# Designing a minibinder against ATP synthase subunit delta

The target is ATP synthase subunit delta from Bacillota, possibly a single domain of it.

Target sequence: MTEVGNVYGQSLYELAKDEGLSKEIGEQLTVLQKSFGEEPDFIRLLSNPSLSKPERCRILDTGFRGSVHPYVLNFMKILTERGYIRHFSDCCDAFSKLYNRDNGILKVTAVTAVALTPAQEEKLTGKLSRITGKTIALHNRIDPAVLGGVRLDYDGQRLDDTVSHRLDAIRELLNKTVL

Starting binder sequence: SKEEEILIKLLRVVIRAPYTIFTESEKIRELVSKLDEASSDEEVEEILEELEEAFLEELREAYESGKIDISEEEFEKKIEELKEFFKELFKMLQ

Modelled complex:
């Protein structure tokens, strides 16, 4: 995560938190982060020196005015004017990390060869919540190169050795279970 | 760092909808860029002095041109709020 991502993402988070908007803005940032990842040409457009910065900001107005909170729109404009829109994803990560910290949320990615069923996700979420004492935001990512197993990636969390060992034991048990 | 904390606080003011006039100012953008690159407390203080003047000027011009439609009393309050905000930023350097 870049220094720009940390400073700008934290600025937006602190403003959002102070005004009771952190959930709404956080949800909008998550949607935008995914959308921009799926359409990287949009970030490249906003970074294109052939367009003036007022023109780029008008693109943001046309695309997002009325669709996102005004603070989110202004945030994107500020990044664009500074030449930092390429750091938008890092800003979203910084915001999300602070939001999760303040709300006791642990983001977990379960990497599996085949999709987990909803029942499997619910069961895994429950076990992880019991071990960590946190609310679990579980996401399943499918990677066929993962041969016969489950990998658990813990975003931005430093776990003590006891919790880490218990989570390793759970991962081992899941890997032995016929899915 | 102290400079990052100042920038964080300044960006909060700029992000707010009532102060969108600040995001369109070329002078404020240039000064924020200089602040990003500043390496000494003396350099930061000089930039903050110029930023304060620029923020106050933009708010006054927006009020006088009718860009923001507020009473004279509310305008004077906003002027004083900006001055107090910058006073707090200057204290962070000490």
């Amino acid at each position: 995560m870049t220094e720009v991502g940390n400073v700008y993402g934290q600025s937006l988070y602190e403003l959002a938190k102070d005004e009771g908007l952190s959930k709404e803005i956080g949800e909008q940032l998550t949607v935008l982060q995914k959308s921009f990842g799926e359409e990287p040409d949009f970030i490249r457009l906003l970074s294109n020196p052939s367009l003036s910065k007022p023109e780029r900001c008008r693109i943001l107005d046309t695309g997002f005015r009325g669709s996102v909170h005004p603070y989110v729109l202004n945030f994107m404009k500020i990044l664009t004017e500074r030449g930092y829109i390429r750091h938008f994803s890092d800003c979203c990560d910084a915001f999300s990390k602070l939001y999760n910290r303040d709300n006791g949320i642990l983001k977990v990615t379960a990497v599996t060869a085949v999709a987990l069923t909803p029942a499997q996700e619910e069961k895994l979420t429950g076990k992880l919540s019991r071990i960590t004492g946190k609310t679990i935001a579980l996401h399943n990512r499918i990677d066929p190169a993962v041969l016969g197993g489950v990998r658990l990636d813990y975003d931005g969390q430093r776990l003590d050795d006891t919790v880490s060992h218990r989570l390793d034991a759970i991962r081992e048990l899941l890997n032995k279970t016929v899915l | 760092s102290k400079e990052e904390e100042i920038l964080i606080k300044l960006l909060r003011v700029v992000i707010r909808a009532p102060y969108t006039i600040f995001t369109e100012s070329e002078k404020i953008r240039e000064l924020v860029s200089k602040l990003d690159e500043a390496s000494s407390d003396e350099e930061v203080e000089e930039i903050l002095e110029e930023l304060e003047e620029a923020f106050l000027e933009e708010l006054r011009e927006a009020y006088e041109s009718g860009k923001i439609d507020i009473s004279e009393e509310e305008f004077e309050k906003k002027i004083e709020e900006l001055k107090e905000f910058f006073k707090e930023l200057f204290k962070m350097l000490q």

All structures and outcomes here are computed predictions, and none has been measured in the laboratory.

## Round 1: E4Y

The starting binder is our first template, the design to beat. What happens when E4, in its first helix, becomes tyrosine?

Result: E4Y underperforms in silico. Binder E4 rests against target V7, close to the like charge of target E3. Tyrosine removes that charge, but the variant cannot be placed reliably on the target, so its contacts offer no explanation.

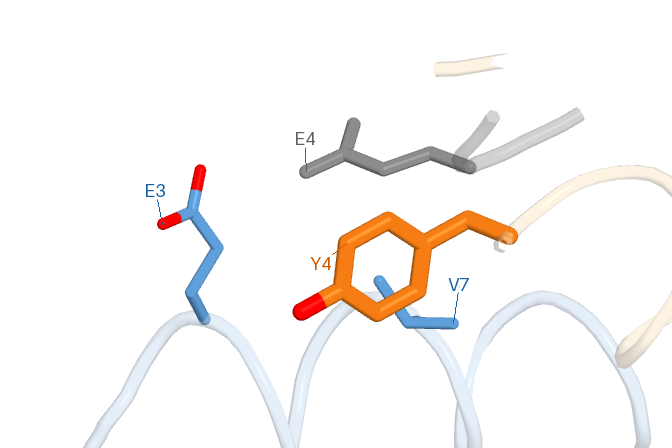
E4Y beside target E3 and V7, with the old side chain in gray, the new one in orange and target residues in blue. These views use one predicted model apiece and draw its polar contacts as dashes; only those that persist from model to model count as bonds in the text.

## Round 2: L11R

How does arginine fare in place of L11, further along the same binder helix?

Result: Computed binding goes down with L11R. The leucine lies against target Y8 and S11, whereas the arginine variant has no dependable pose. A long, charged side chain probably suits this spot less well than a compact hydrophobic one.

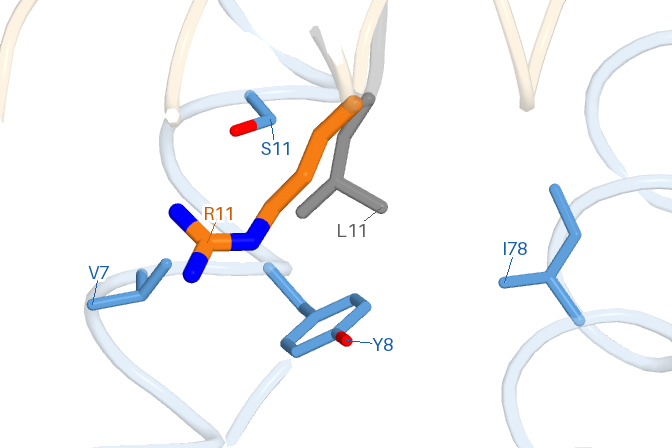
L11R with target V7, Y8, S11 and I78.

## Round 3: R16I

And the opposite kind of exchange, from arginine to isoleucine at the end of the binder's first helix?

Result: R16I scores below the template. Binder R16 packs against target L15 and Y71 while forming a salt bridge with target E19. Isoleucine cannot supply that charge pair, which may explain the loss, although the variant's placement is uncertain.

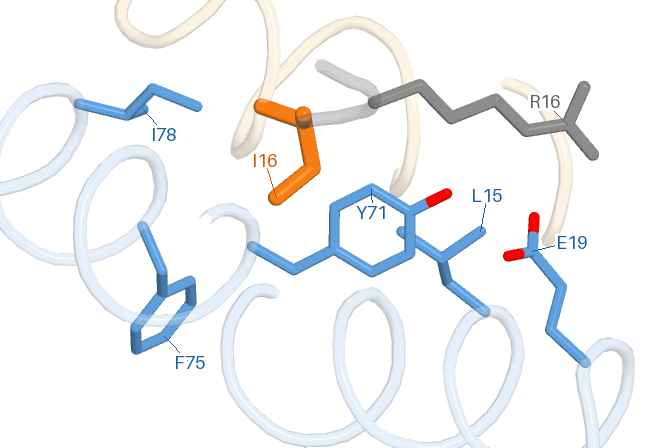
R16I, laid onto the template's pose, with target L15, E19, Y71, F75 and I78.

## Round 4: L11Q

What does glutamine, polar but uncharged, do at binder position 11?

Result: L11Q is predicted to diminish binding. No trustworthy arrangement emerges to replace leucine's packing on target Y8 and S11. Since both glutamine and arginine lose ground, charge alone is unlikely to be the cause, and the missing leucine surface probably matters.

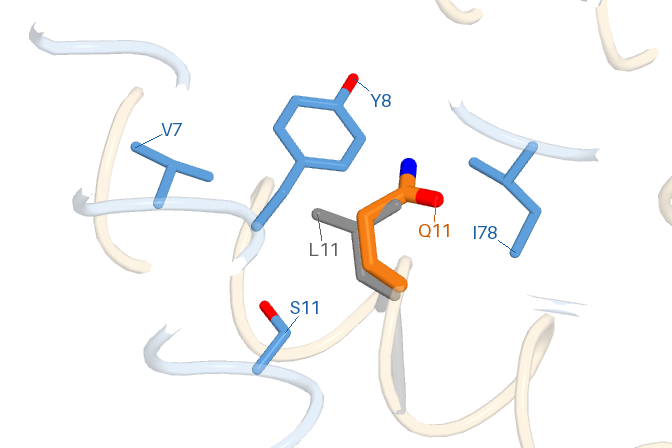
L11Q with target V7, Y8, S11 and I78.

## Round 5: V32L

Over in the binder's second helix, what follows from lengthening V32 to leucine?

Result: V32L outperforms the template in silico and is carried forward. Valine packs against target R82 and makes a backbone hydrogen bond to it, while leucine only grazes that residue. The direct contact thins out, so it does not explain the gain.

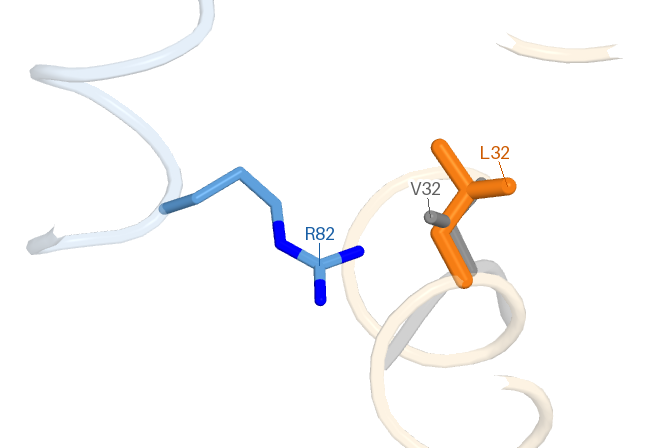
V32L beside target R82.

## Round 6: I8S

With L32 in the template, what if I8 in the binder's first helix becomes serine?

Result: I8S is predicted to destabilize the complex. The isoleucine covers target V7, Q10 and S11, with a backbone hydrogen bond to S11. The serine variant finds no convincing position, plausibly because a small polar side chain cannot cover the same stretch of target helix.

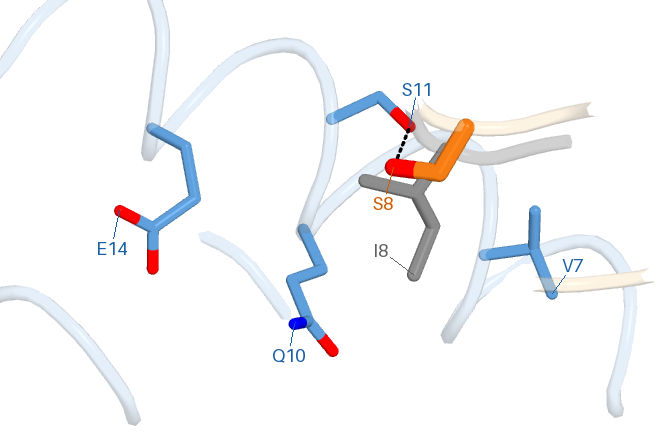
I8S with target V7, Q10, S11 and E14.

## Round 7: E4Y

How does tyrosine at binder position 4 behave in the template carrying L32?

Result: E4Y again scores below its template. The glutamate still touches target V7 near target E3, and the tyrosine variant's pose is again unresolved. Removing an apparent charge repulsion need not help, since a mutation also changes size and shape.

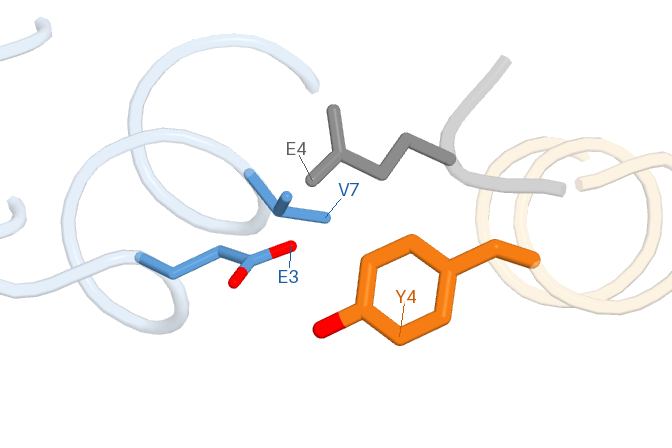
E4Y with target E3 and V7.

## Round 8: I15G

What comes of replacing I15, late in the binder's first helix, with glycine?

Result: Computed binding falls sharply with I15G. In the template, I15 nestles among target S11, L12, L15, Y71, F75 and I78 and makes a backbone hydrogen bond to target N74. The variant has no reliable pose. Glycine presumably leaves this largely hydrophobic patch unfilled, and its flexibility may also loosen the helix.

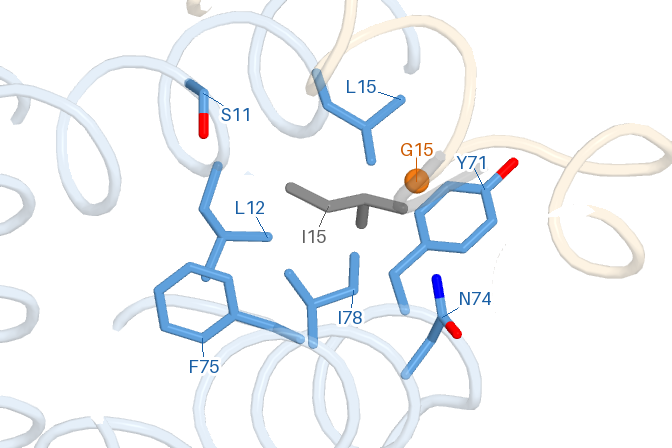
I15G among target S11, L12, L15, Y71, N74, F75 and I78.

## Round 9: L11H

Back at binder position 11, how does a histidine ring compare with leucine?

Result: L11H underperforms by a wide margin in silico. Leucine's contact with target Y8 and S11 gives way to a complex too uncertain to read. Histidine is flat and fairly polar, so either shape or chemistry could be responsible.

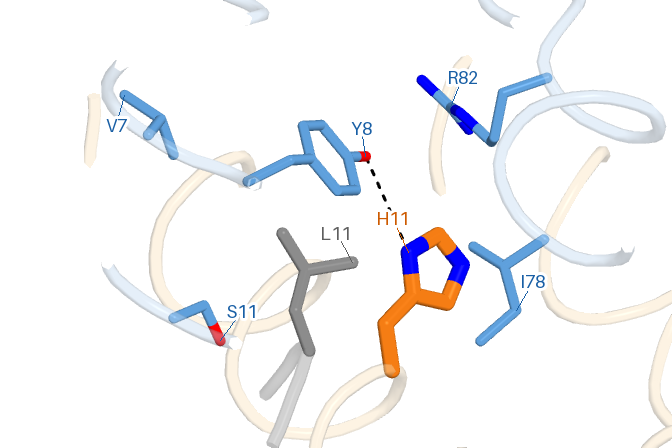
L11H with target V7, Y8, S11, I78 and R82.

## Round 10: L11F

What if the ring at that position is the hydrophobic one of phenylalanine?

Result: L11F scores far below the template. The prediction cannot establish whether the ring reaches target Y8 and S11 as leucine does. With arginine, glutamine, histidine and phenylalanine all losing, the likely requirement is leucine's size and branched aliphatic shape, beyond hydrophobicity alone.

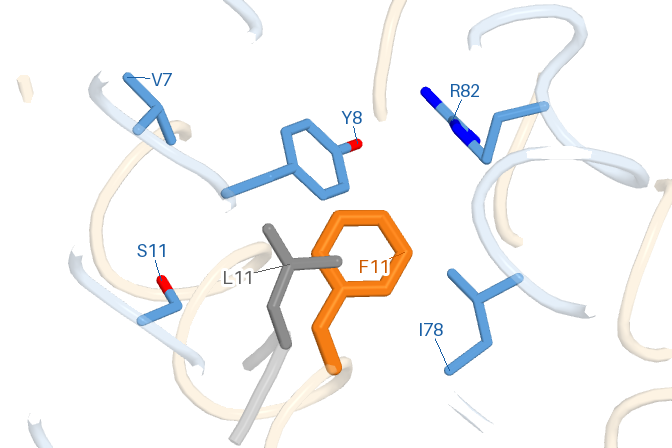
L11F with target V7, Y8, S11, I78 and R82.

## Round 11: A17V

Binder A17 sits in the loop just after the first helix. What is the effect of valine here?

Result: A17V is predicted to destabilize the complex greatly. Alanine makes a backbone hydrogen bond to target N74, and the valine variant cannot be positioned with confidence. Valine branches close to the main chain, so it may disfavor the loop shape that supports this bond.

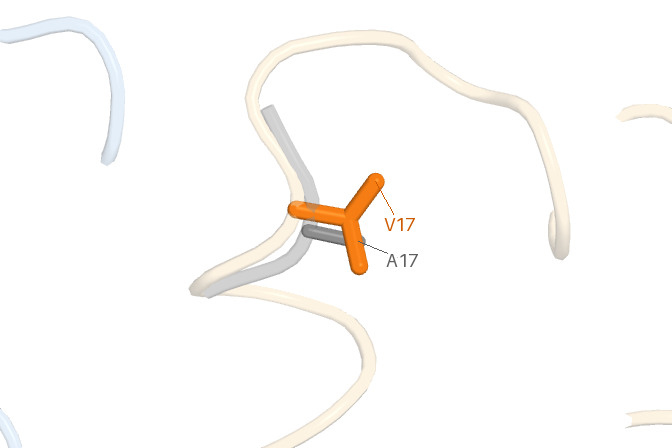
A17V, with no target residue near enough to be drawn.

## Round 12: R29K

Does it matter whether arginine or lysine occupies position 29 in the binder's second helix?

Result: R29K leaves computed binding about the same, and the template keeps R29. Arginine both packs against target E81 and forms a salt bridge with it, while lysine retains only the bridge. The extra packing apparently contributes little.

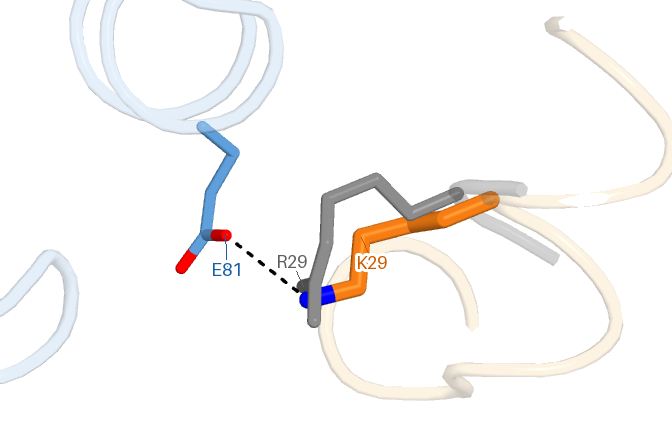
R29K beside target E81.

## Round 13: S33D

One turn further along that helix, what happens when S33 becomes aspartate?

Result: S33D is predicted to boost binding greatly and joins the template. Where serine only brushes target R82, aspartate forms a salt bridge with it. Elsewhere, binder T23 gains packing on target K77 and binder E24 on target C57, while binder R29 stops packing against target E81. The new charge pair is the likeliest source of the gain, perhaps helped by the loop contacts.

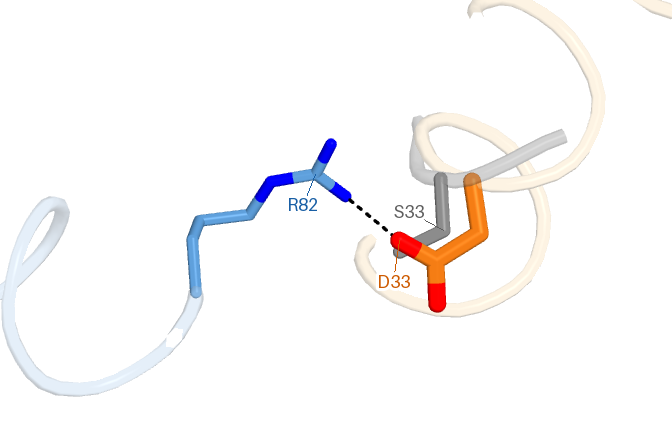
S33D beside target R82.

## Round 14: R29N

With D33 in place, how does a short, neutral asparagine do at binder position 29?

Result: Computed binding goes up with R29N, and this variant becomes the template. The salt bridge to target E81 disappears, but the backbone hydrogen bond to target R82 stays. Binder L32 gains its own backbone hydrogen bond to R82, and binder I15 picks up packing on target S11 and I78. The bridge seems dispensable here, and a side chain shorter than arginine or lysine may let the binder settle better.

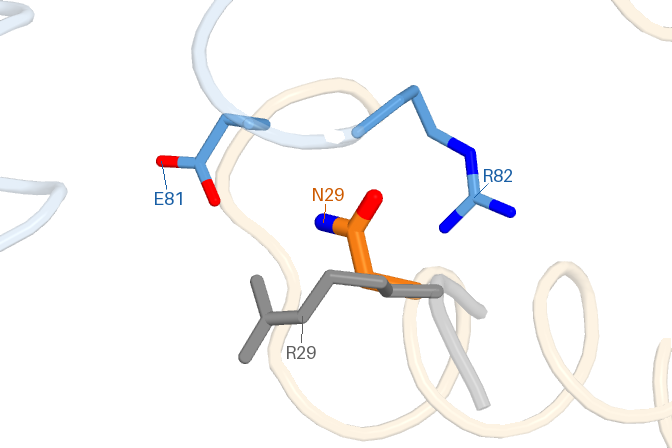
R29N with target E81 and R82.

## Round 15: R16P

What does proline do in place of R16, where the binder's first helix ends?

Result: R16P is predicted to diminish binding severely. Proline still touches target L15 and Y71, but the salt bridge to target E19 is gone. Also lost are binder V14's backbone hydrogen bond to target N74, binder I15's packing on target F75 and binder T20's packing on target K77. Isoleucine and proline both give up the positive charge, and proline may additionally distort the neighboring backbone.

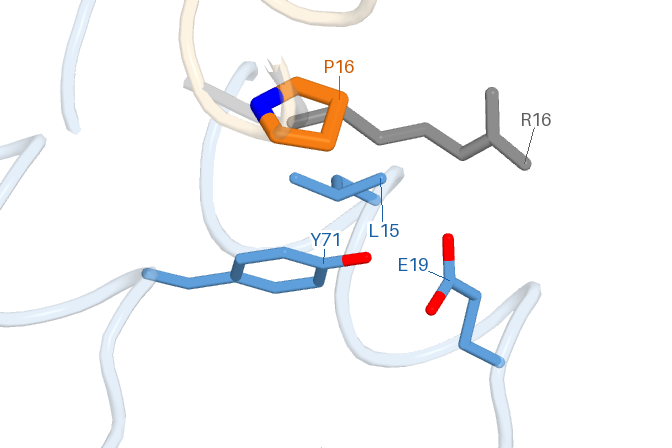
R16P with target L15, E19 and Y71.

## The design carrying R29N/V32L/S33D

The best design overall combines R29N/V32L/S33D. It far outperforms the starting binder in silico, and its interface is predicted with confidence.

Final sequence: SKEEEILIKLLRVVIRAPYTIFTESEKINELLDKLDEASSDEEVEEILEELEEAFLEELREAYESGKIDISEEEFEKKIEELKEFFKELFKMLQ

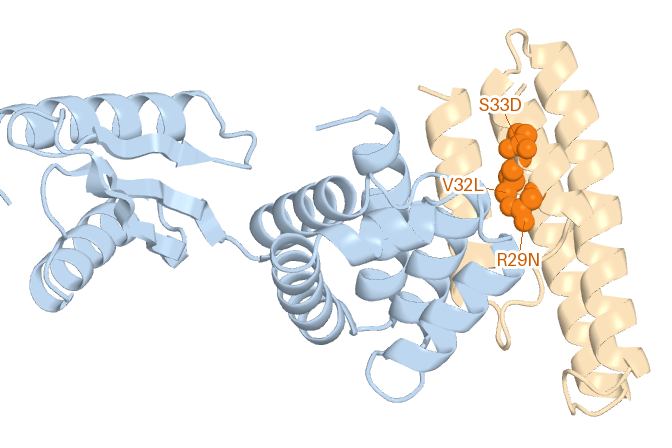
The whole final complex, with the target in pale blue, the binder in pale orange and the side chains that differ from the start as orange spheres.

## What this target wants from a binder

Along the binder's first helix, the predictions favor branched aliphatic side chains: I8 against target V7, Q10 and S11, L11 against target Y8 and S11, and I15 in the patch around target L12, L15, Y71, F75 and I78. Beside them, they favor arginine at binder position 16, paired with target E19. Binder R12 similarly pairs with target E14 and D18, though no mutation tests it.

On the second helix, the modelled interface centers on target R82. Aspartate at binder position 33 brings the largest predicted gain, joining binder D36 in pairing with that arginine. Leucine is preferred to valine at binder position 32, for unclear reasons, and asparagine to arginine at 29 with D33 present, even at the cost of a salt bridge.

In the binder, the predictions argue against shrinking I8 or I15, putting polar, charged or aromatic residues at 11, replacing R16 with isoleucine or proline, enlarging A17 to valine, and exchanging E4 for tyrosine.